The target was the DNA polymerase III beta sliding clamp C-terminal domain-containing protein from an Acidimicrobiia bacterium.

Target sequence: MEFDKDRLLEAVGRAAVVADEHVPVRLQITGDGVEMSVSRSDLGEEVEPLDGAVSGELDELKIAFNVRYLQDGINAVPGPRIRMEVKDSNRPSIIRADGSDSFRYLLMPVRV

Starting minibinder: HLYPDGADKEYDENGYLSEELTKALHRAAQKGKRALIRFLKRNAHRFSEMMLRDILEAMGYEDALEEVLEEKRRQQ

In silico complex, binder last:
Amino acid sequence: MEFDKDRLLEAVGRAAVVADEHVPVRLQITGDGVEMSVSRSDLGEEVEPLDGAVSGELDELKIAFNVRYLQDGINAVPGPRIRMEVKDSNRPSIIRADGSDSFRYLLMPVRV
Amino acid sequence: HLYPDGADKEYDENGYLSEELTKALHRAAQKGKRALIRFLKRNAHRFSEMMLRDILEAMGYEDALEEVLEEKRRQQ
């Protein structure tokens, strides 16, 4: 998945207002795009499409992350574009700078 | 439940790490390759072999895989 860093940070920042260390941020990933959601006990689930490009053979993947680690990983990326490489809902992911192999941030998923 | 090497909890049967172990793993990974490999070797009994492989492959550190797996077996 590839994103604009600033736009992704803004979207994750909105999610972080309502999420905490006990409420994960969920991504639903398809060939058509990425939806981000946060489940709020008092309001149900809030969903926001992310402006990113998806590549690979996966038809659909649901994965969840701690919002703080996600923000930290995105903030640490040098440059204006981000590549996230996800494999499976319970296997490690990485955050990279797009077009560079010099930076990798390990991002472990949490329970969906 | 039984955990490898006497860990009392935390390792979810669905393969999710405990919050504490996840935090420690993230800290070690951010310190660089050498620090991450040292962390994985010291804590090898807390990870499955599959998870150790997945972490090292994700980071591009496959050259350390045999060393880490050998240490895990020694701890068991």

All structures and outcomes here were computed rather than measured, so every statement about binding is a prediction from a modeled interface.

## Candidate 1: N14D and Y16F

The swaps N14D and Y16F left predicted affinity about level with the template, meaning the best design so far, here the starting binder. In a binder loop, Asp14 kept the backbone hydrogen bond to target Asn90 and added a salt bridge to target Arg111. Phe16 still lay against the target's Ser89, Asn90, Val110 and Arg111 but, lacking a hydroxyl, lost the hydrogen bond to the Ser89 backbone. Gain and loss may have canceled, and the template stayed.

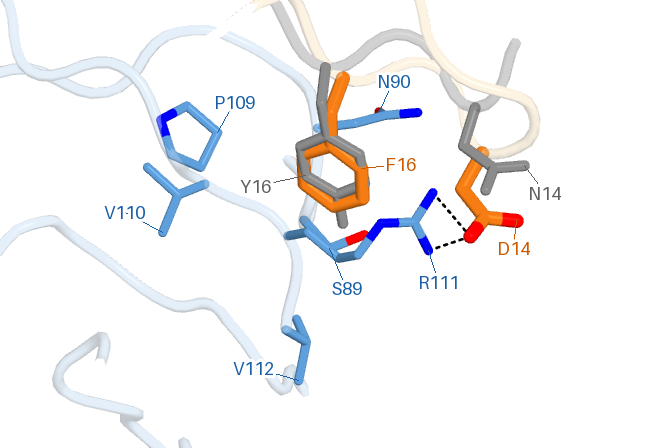
N14D and Y16F near target Ser89, Asn90 and Arg111, with old side chains gray, new ones orange and target residues blue. Here and below, any dashes link polar atoms that lie close in one sampled model; some don't hold up in repeat predictions, and the text doesn't count them.

## Candidate 2: L17V and E19G

L17V with E19G performed much like the template in silico and was not kept. The shorter Val17 lost leucine's contact with target Met108, while Gly19 in helix 1 gained a backbone hydrogen bond to target Tyr69. The binder shifted, picking up contacts with the target's Leu107, Arg91 and Ile94 but giving up its loop's polar links to Ser89, Asn90 and Arg111.

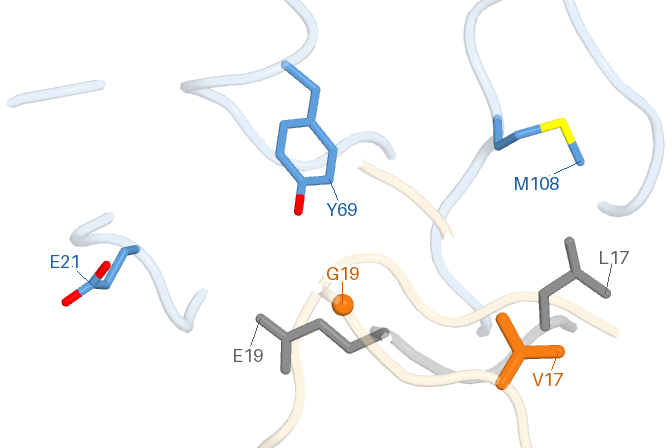
L17V and E19G with target Glu21, Tyr69 and Met108.

## Candidate 3: N14F and I55N

Together, N14F and I55N were predicted to diminish binding, so the template was retained. Phe14 kept the backbone bond to target Asn90 and leaned against target Arg111. In helix 3, residue 55 only grazed the target's Pro92 and Leu106 before and after, but binder Met51 lost touch with Pro92. A polar asparagine may have suited this nonpolar neighborhood poorly.

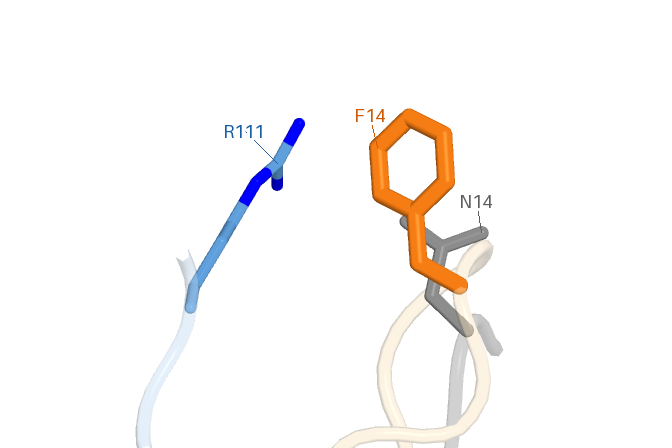
N14F beside target Arg111.

## Candidate 4: L17K and G60S

Predicted affinity hardly moved with L17K and G60S, and neither was carried forward. Lys17 gave up the contact with target Met108, whereas Ser60, just beyond helix 3, hydrogen-bonded to target Arg104. Binder Gly15 gained a backbone bond to target Arg111 as the loop's bonds to Ser89 and Asn90 disappeared. One set of contacts seemed to have replaced another of similar worth.

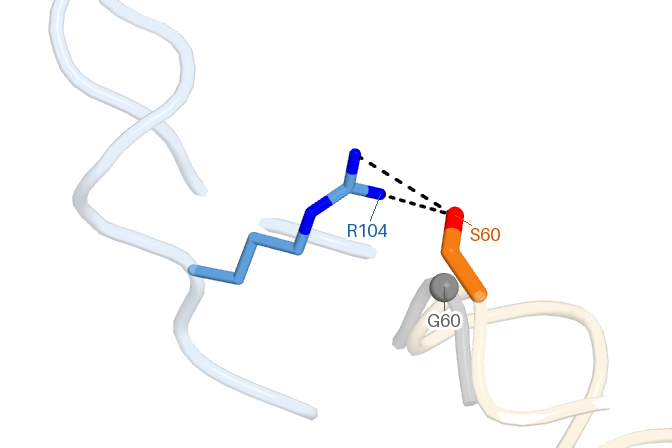
G60S beside target Arg104.

## Candidate 5: Y16F and L17P

The candidate carrying Y16F and L17P outperformed the template in silico and took its place. Phe16 left the target's Ser89 and Val110 for the nonpolar Met108 and Pro109, while staying against Asn90 and Arg111. Pro17 touched Met108 as leucine had, and binder Asn14 still met Asn90 without its hydrogen bond. Proline restricts the backbone and may have steadied the loop. Since Y16F had been neutral alongside N14D, the gain could have depended on this pairing.

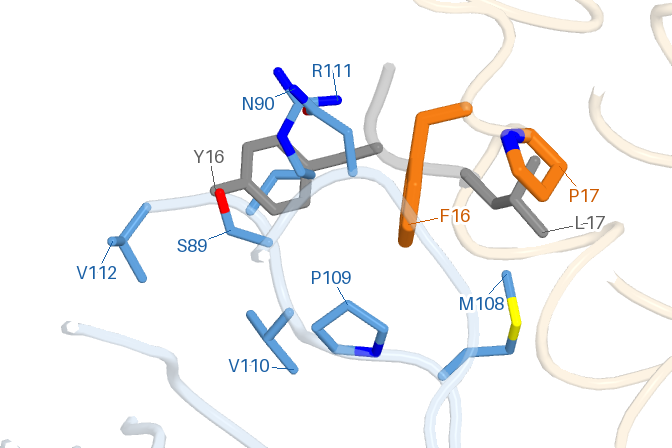
Y16F and L17P near target Ser89, Asn90 and the stretch from Met108 to Val112.

## Candidate 6: F16M and K23D

F16M and K23D made no appreciable difference to predicted binding, and the template stood. Met16 preserved the contacts with the target's Asn90, Met108 and Pro109 but lost Arg111. In helix 1, Asp23 hydrogen-bonded to target Tyr69, which lysine had only brushed. A long nonpolar chain could apparently stand in for the ring, at least with this partner swap.

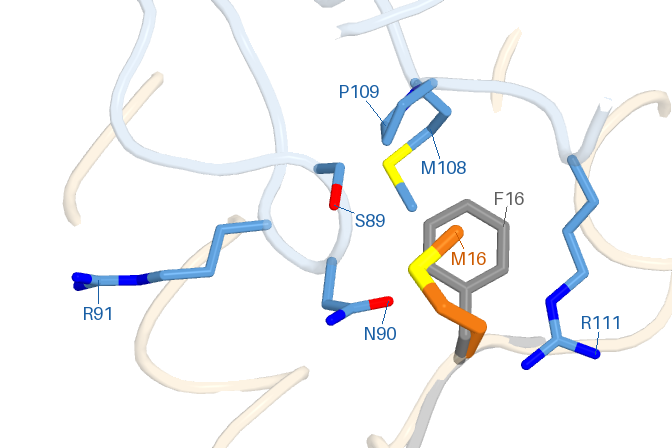
F16M among target Asn90, Met108, Pro109 and Arg111.

## Candidate 7: L2P and A24E

Predicted affinity increased with L2P and A24E, making this candidate the new template. Neither position, one in the N-terminal loop and one in helix 1, contacted the target steadily before or after. Elsewhere, binder Asn14 recovered its backbone bond to target Asn90, and binder Phe16 moved off target Met108 and onto Ser89 and Val110. The effect was presumably indirect, and the contacts did not show which swap caused it.

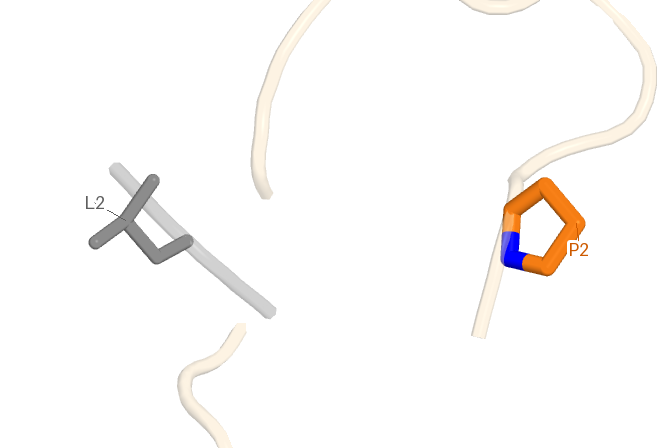
L2P, with the old binder laid onto the new pose and no target residue close enough to draw.

## Candidate 8: S48F and M50E

S48F plus M50E underperformed in silico and was dropped. Position 48, in the loop before helix 3, and position 50, within that helix, had no lasting target contact in either form. The contacts therefore did not explain the decline.

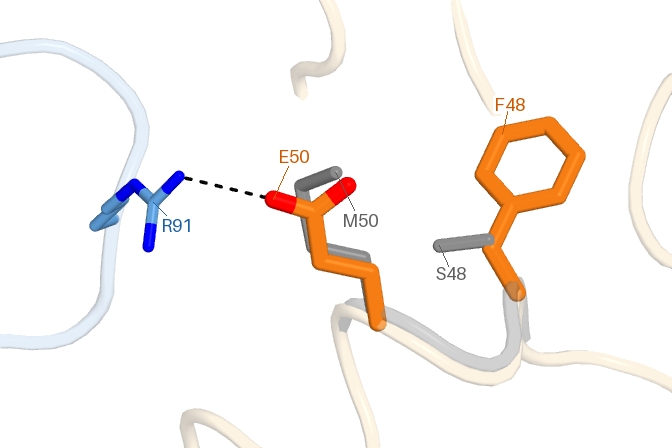
S48F and M50E with target Arg91.

## Candidate 9: F16S and P17L

With F16S and P17L, predicted affinity decreased, and the template was kept. Phe16 had covered the target's Ser89, Asn90, Pro109, Val110 and Arg111, which the small serine scarcely reached. Binder Asp12 also lost its salt bridge to Arg111. Leu17 met target Met108 more fully than proline now did, but that apparently could not make up for the missing ring.

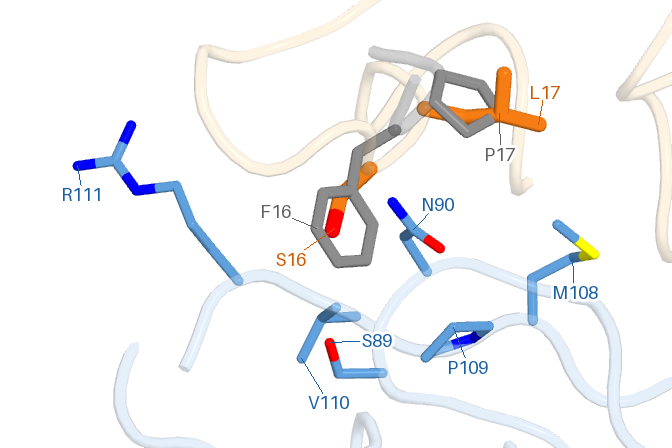
F16S and P17L near target Ser89, Asn90 and Met108 through Arg111.

## Candidate 10: D8A and M50E

The pair D8A and M50E was predicted to diminish binding and was set aside. Loop position 8 stayed clear of the target, while Glu50 this time formed a salt bridge with target Arg91. Both candidates containing M50E had fared worse, casting suspicion on that swap, although it was never tested alone and the contacts offered no reason.

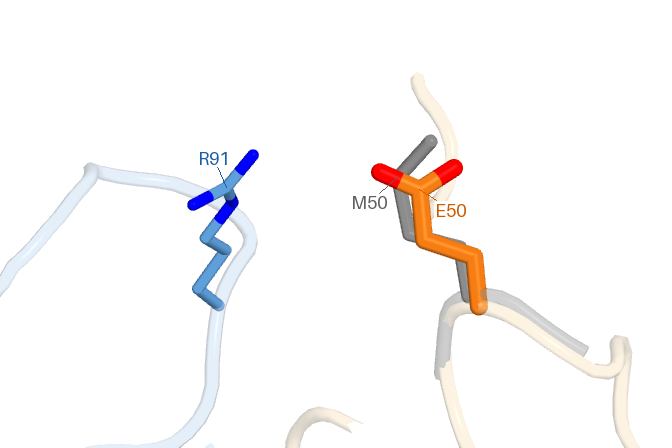
M50E beside target Arg91.

## Candidate 11: N14D and F16Y

Combining N14D with F16Y lowered predicted affinity, so the template remained. Asp14 again added a salt bridge to target Arg111. Tyr16 touched the same target residues as phenylalanine, without regaining the hydrogen bond to Ser89. Burying an unpaired hydroxyl might have carried a cost, but the contacts alone did not account for the result.

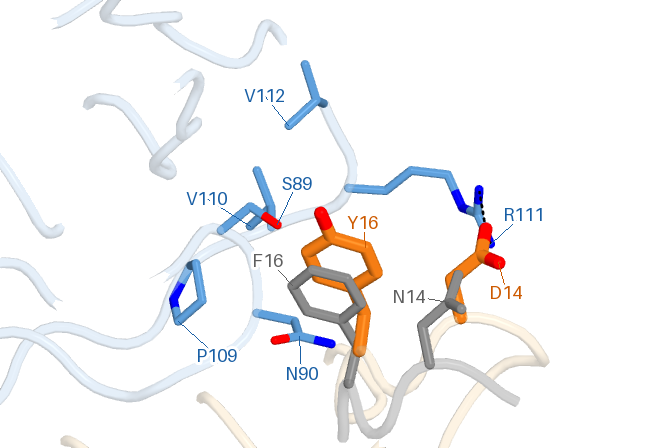
N14D and F16Y near target Ser89, Asn90 and Pro109 through Val112.

## Candidate 12: L25F and Q30R

L25F and Q30R, both in helix 1, underperformed badly in silico and were discarded. Phe25 rested on the target's Leu106 and Met108 as leucine had. Arg30 abandoned glutamine's hydrogen bond and contact with target Tyr105 for a salt bridge to target Asp72. Binder His26 lost its bond to the Leu106 backbone, and binder Ala29 lost contact with that residue, suggesting that the larger side chains had unseated the helix.

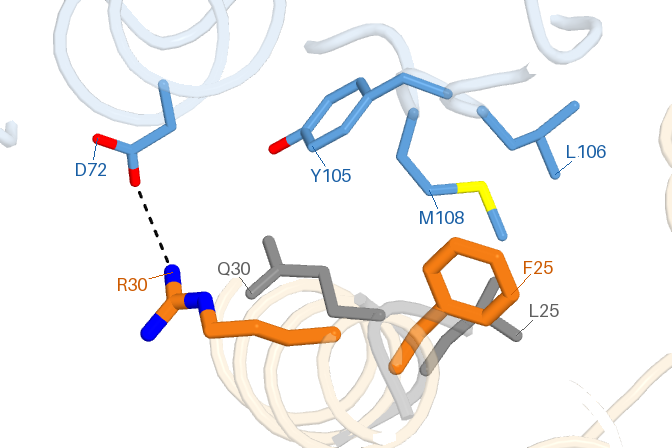
L25F and Q30R with target Asp72, Tyr105, Leu106 and Met108.

## Candidate 13: D54T and A58F

Predicted affinity fell sharply with D54T and A58F in helix 3, and the template was unchanged. Neutral Thr54 stayed against target Pro92 but lost aspartate's salt bridge to target Arg91. Phe58 kept the backbone bond to target Arg104 and spread across Lys87, Pro92, Ser93, Ile94 and Leu106, while binder Ala29 came away from Leu106. The lost charge pair, crowding by the ring, or both could have been responsible.

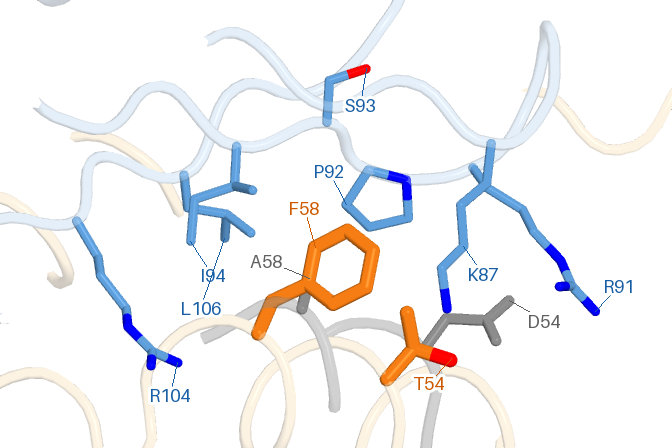
D54T and A58F among target Lys87, Arg91, Pro92, Ile94, Arg104 and Leu106.

## Candidate 14: F16S and H26R

F16S with H26R was predicted to diminish binding greatly and was not adopted. Ser16 again made only faint contact. His26 in helix 1 had hydrogen-bonded to the backbone of target Leu106 and Met108; Arg26 made neither bond and lay against the target's Tyr69 and Tyr105. Binder Gln30 also lost its bond to Tyr105. The drop exceeded that of the earlier F16S candidate, hinting that the compact histidine ring mattered.

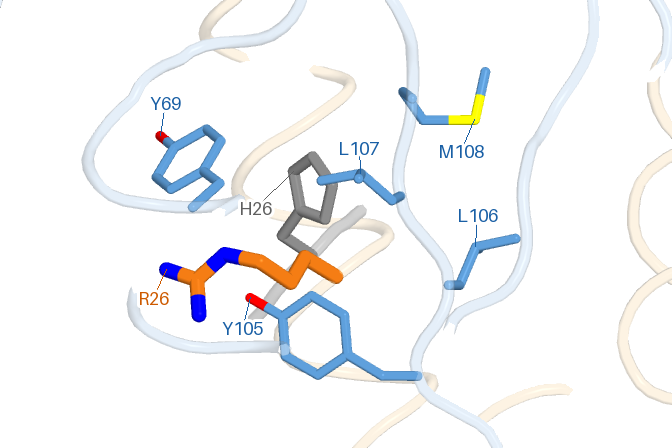
H26R near target Tyr69 and Tyr105 through Met108.

## Candidate 15: F16K and D54L

The candidate with F16K and D54L underperformed in silico, leaving the template in place. Lys16 hydrogen-bonded to the backbone of target Ser89 but gave up the ring's broad contact, and binder Asn14 lost its bond to target Asn90. Leu54 still touched the target's Arg91 and Pro92 but could not form a salt bridge. Each swap had removed chemistry that seemed to suit its site, so either might have contributed.

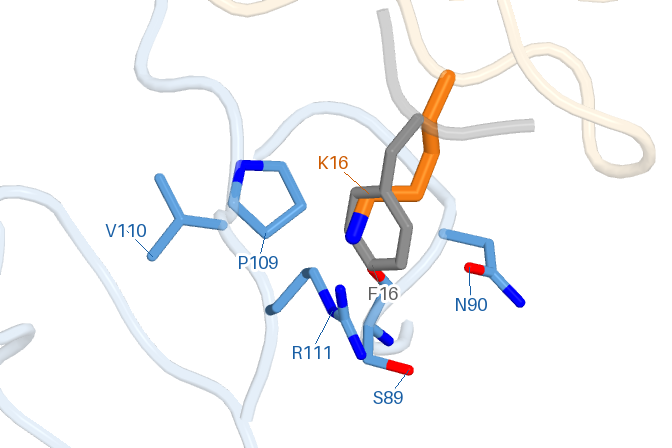
F16K near target Ser89, Asn90 and Pro109 through Arg111.

## Candidate 16: L25D and I55Q

A large decrease in predicted affinity followed L25D and I55Q, and neither was kept. Asp25 all but lost leucine's contact with the target's Leu106 and Met108, although Gln55 settled against Leu106. The hydrogen bonds from binder Gln30 to target Tyr105 and from binder Asn14 to target Asn90 also vanished. Placing a charge and an amide beside this greasy patch probably weakened it, and may have disturbed the binder's own core.

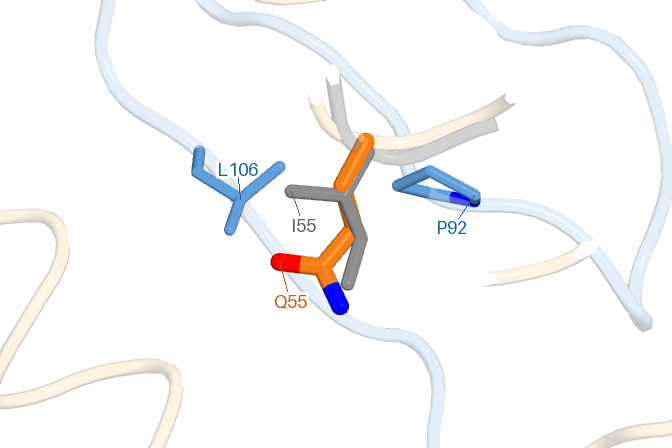
I55Q with target Pro92 and Leu106.

## Candidate 17: K23A and Q30N

K23A and Q30N trailed the template by a wide margin in silico and were dropped. Ala23, like lysine, only skimmed target Tyr69. Asn30 still touched target Tyr105 but no longer hydrogen-bonded to it. Asparagine carries the same amide as glutamine on a chain one carbon shorter, so insufficient reach was the likeliest explanation, though K23A could not be excluded.

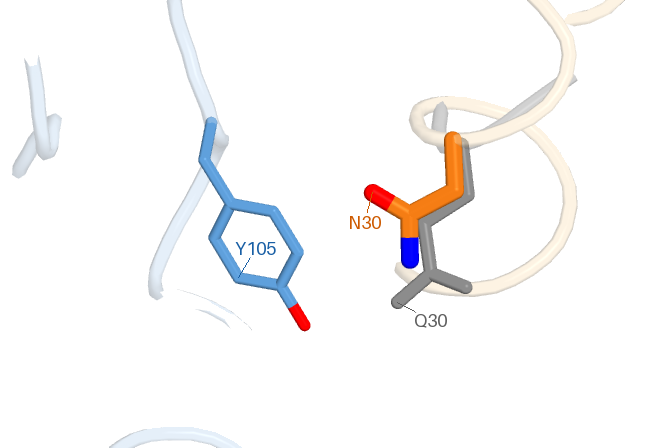
Q30N beside target Tyr105.

## Candidate 18: M51F and A58W

M51F and A58W were predicted to diminish binding severely, so the template held. Phe51 kept methionine's contacts with the target's Pro92 and Met108 and added Asn90. Trp58 reached widely, from target Glu85 to Ile94 and Leu106, and hydrogen-bonded to the Pro92 backbone. Meanwhile, binder Ala29 and Gln30 lost Leu106 and Tyr105, respectively. As in the A58F candidate, added bulk on helix 3 seemed to pry the end of helix 1 off the target.

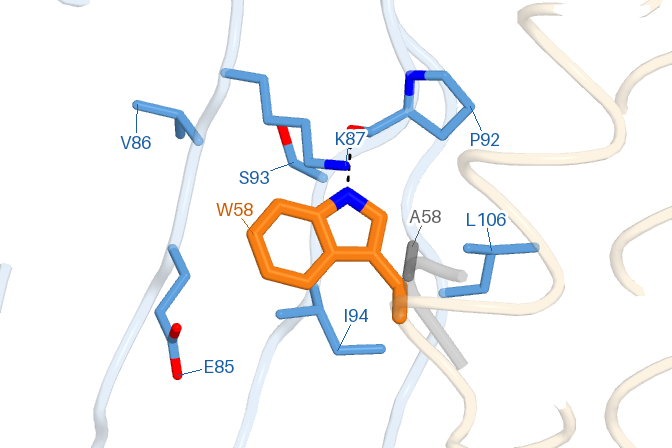
A58W among target Glu85 through Lys87, Pro92 through Ile94, and Leu106.

## Candidate 19: P17M and H26F

With P17M and H26F, predicted affinity decreased steeply, and the swaps were rejected. Met17 made fuller contact with target Met108 than proline had. Phe26, with no nitrogen in its ring, lost histidine's bonds to the backbone of target Leu106 and Met108 and touched only Tyr105, whose bond to binder Gln30 disappeared. This echoed the H26R candidate and suggested that aromatic character alone was not enough.

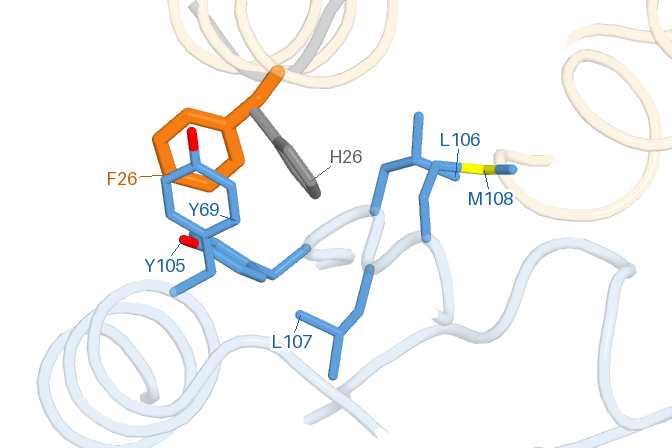
H26F near target Tyr69 and Tyr105 through Met108.

## The final design and what the target favors

The best design was candidate 7, which carried L2P, Y16F, L17P and A24E. It far outperformed the starting binder in silico, and its interface was modeled with confidence.

Final sequence: HPYPDGADKEYDENGFPSEELTKELHRAAQKGKRALIRFLKRNAHRFSEMMLRDILEAMGYEDALEEVLEEKRRQQ

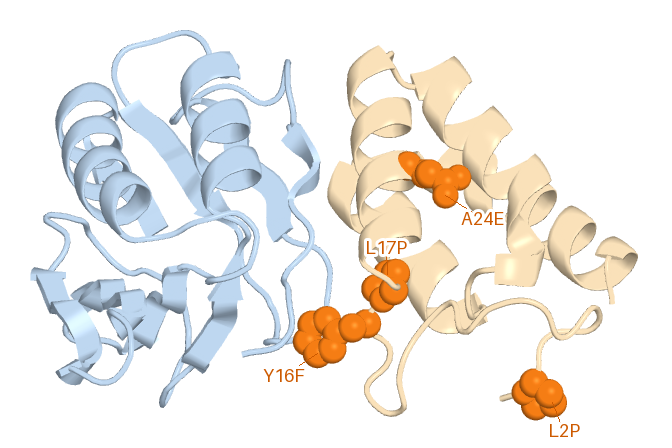
The final complex, with the target pale blue, the binder pale orange and side chains that differ from the start shown as orange spheres.

Swaps always came in pairs, so preferences at single positions were inferences. In helix 1, the predictions favored His26 for bonding to the backbone of target Leu106 and Met108, and Gln30 for reaching target Tyr105. Every candidate that lost the Tyr105 bond fared far worse. Binder Thr22, Leu25 and Ala29 completed the cover over the target's Tyr69, Leu106 and Met108, with a medium-sized nonpolar side chain preferred at 25.

In helix 3, the predictions favored methionines at 51 and 59 against the target's Pro92, Met108, Arg104 and Leu106, an acid at 54 facing target Arg91, a nonpolar residue at 55 and a small one at 58. In the binder's loop, they favored a large nonpolar side chain at 16, preferably phenylalanine followed by Pro17, with Asp12 paired to target Arg111 and Asn14 bonded to target Asn90.

The predictions argued against replacing binder residues 26 or 30, putting a charge at 25 or a large ring at 58, and using serine or lysine at 16. Extra salt bridges and broader contact did not by themselves improve predicted binding, least of all when they came at the expense of helix 1's hold on the target strand.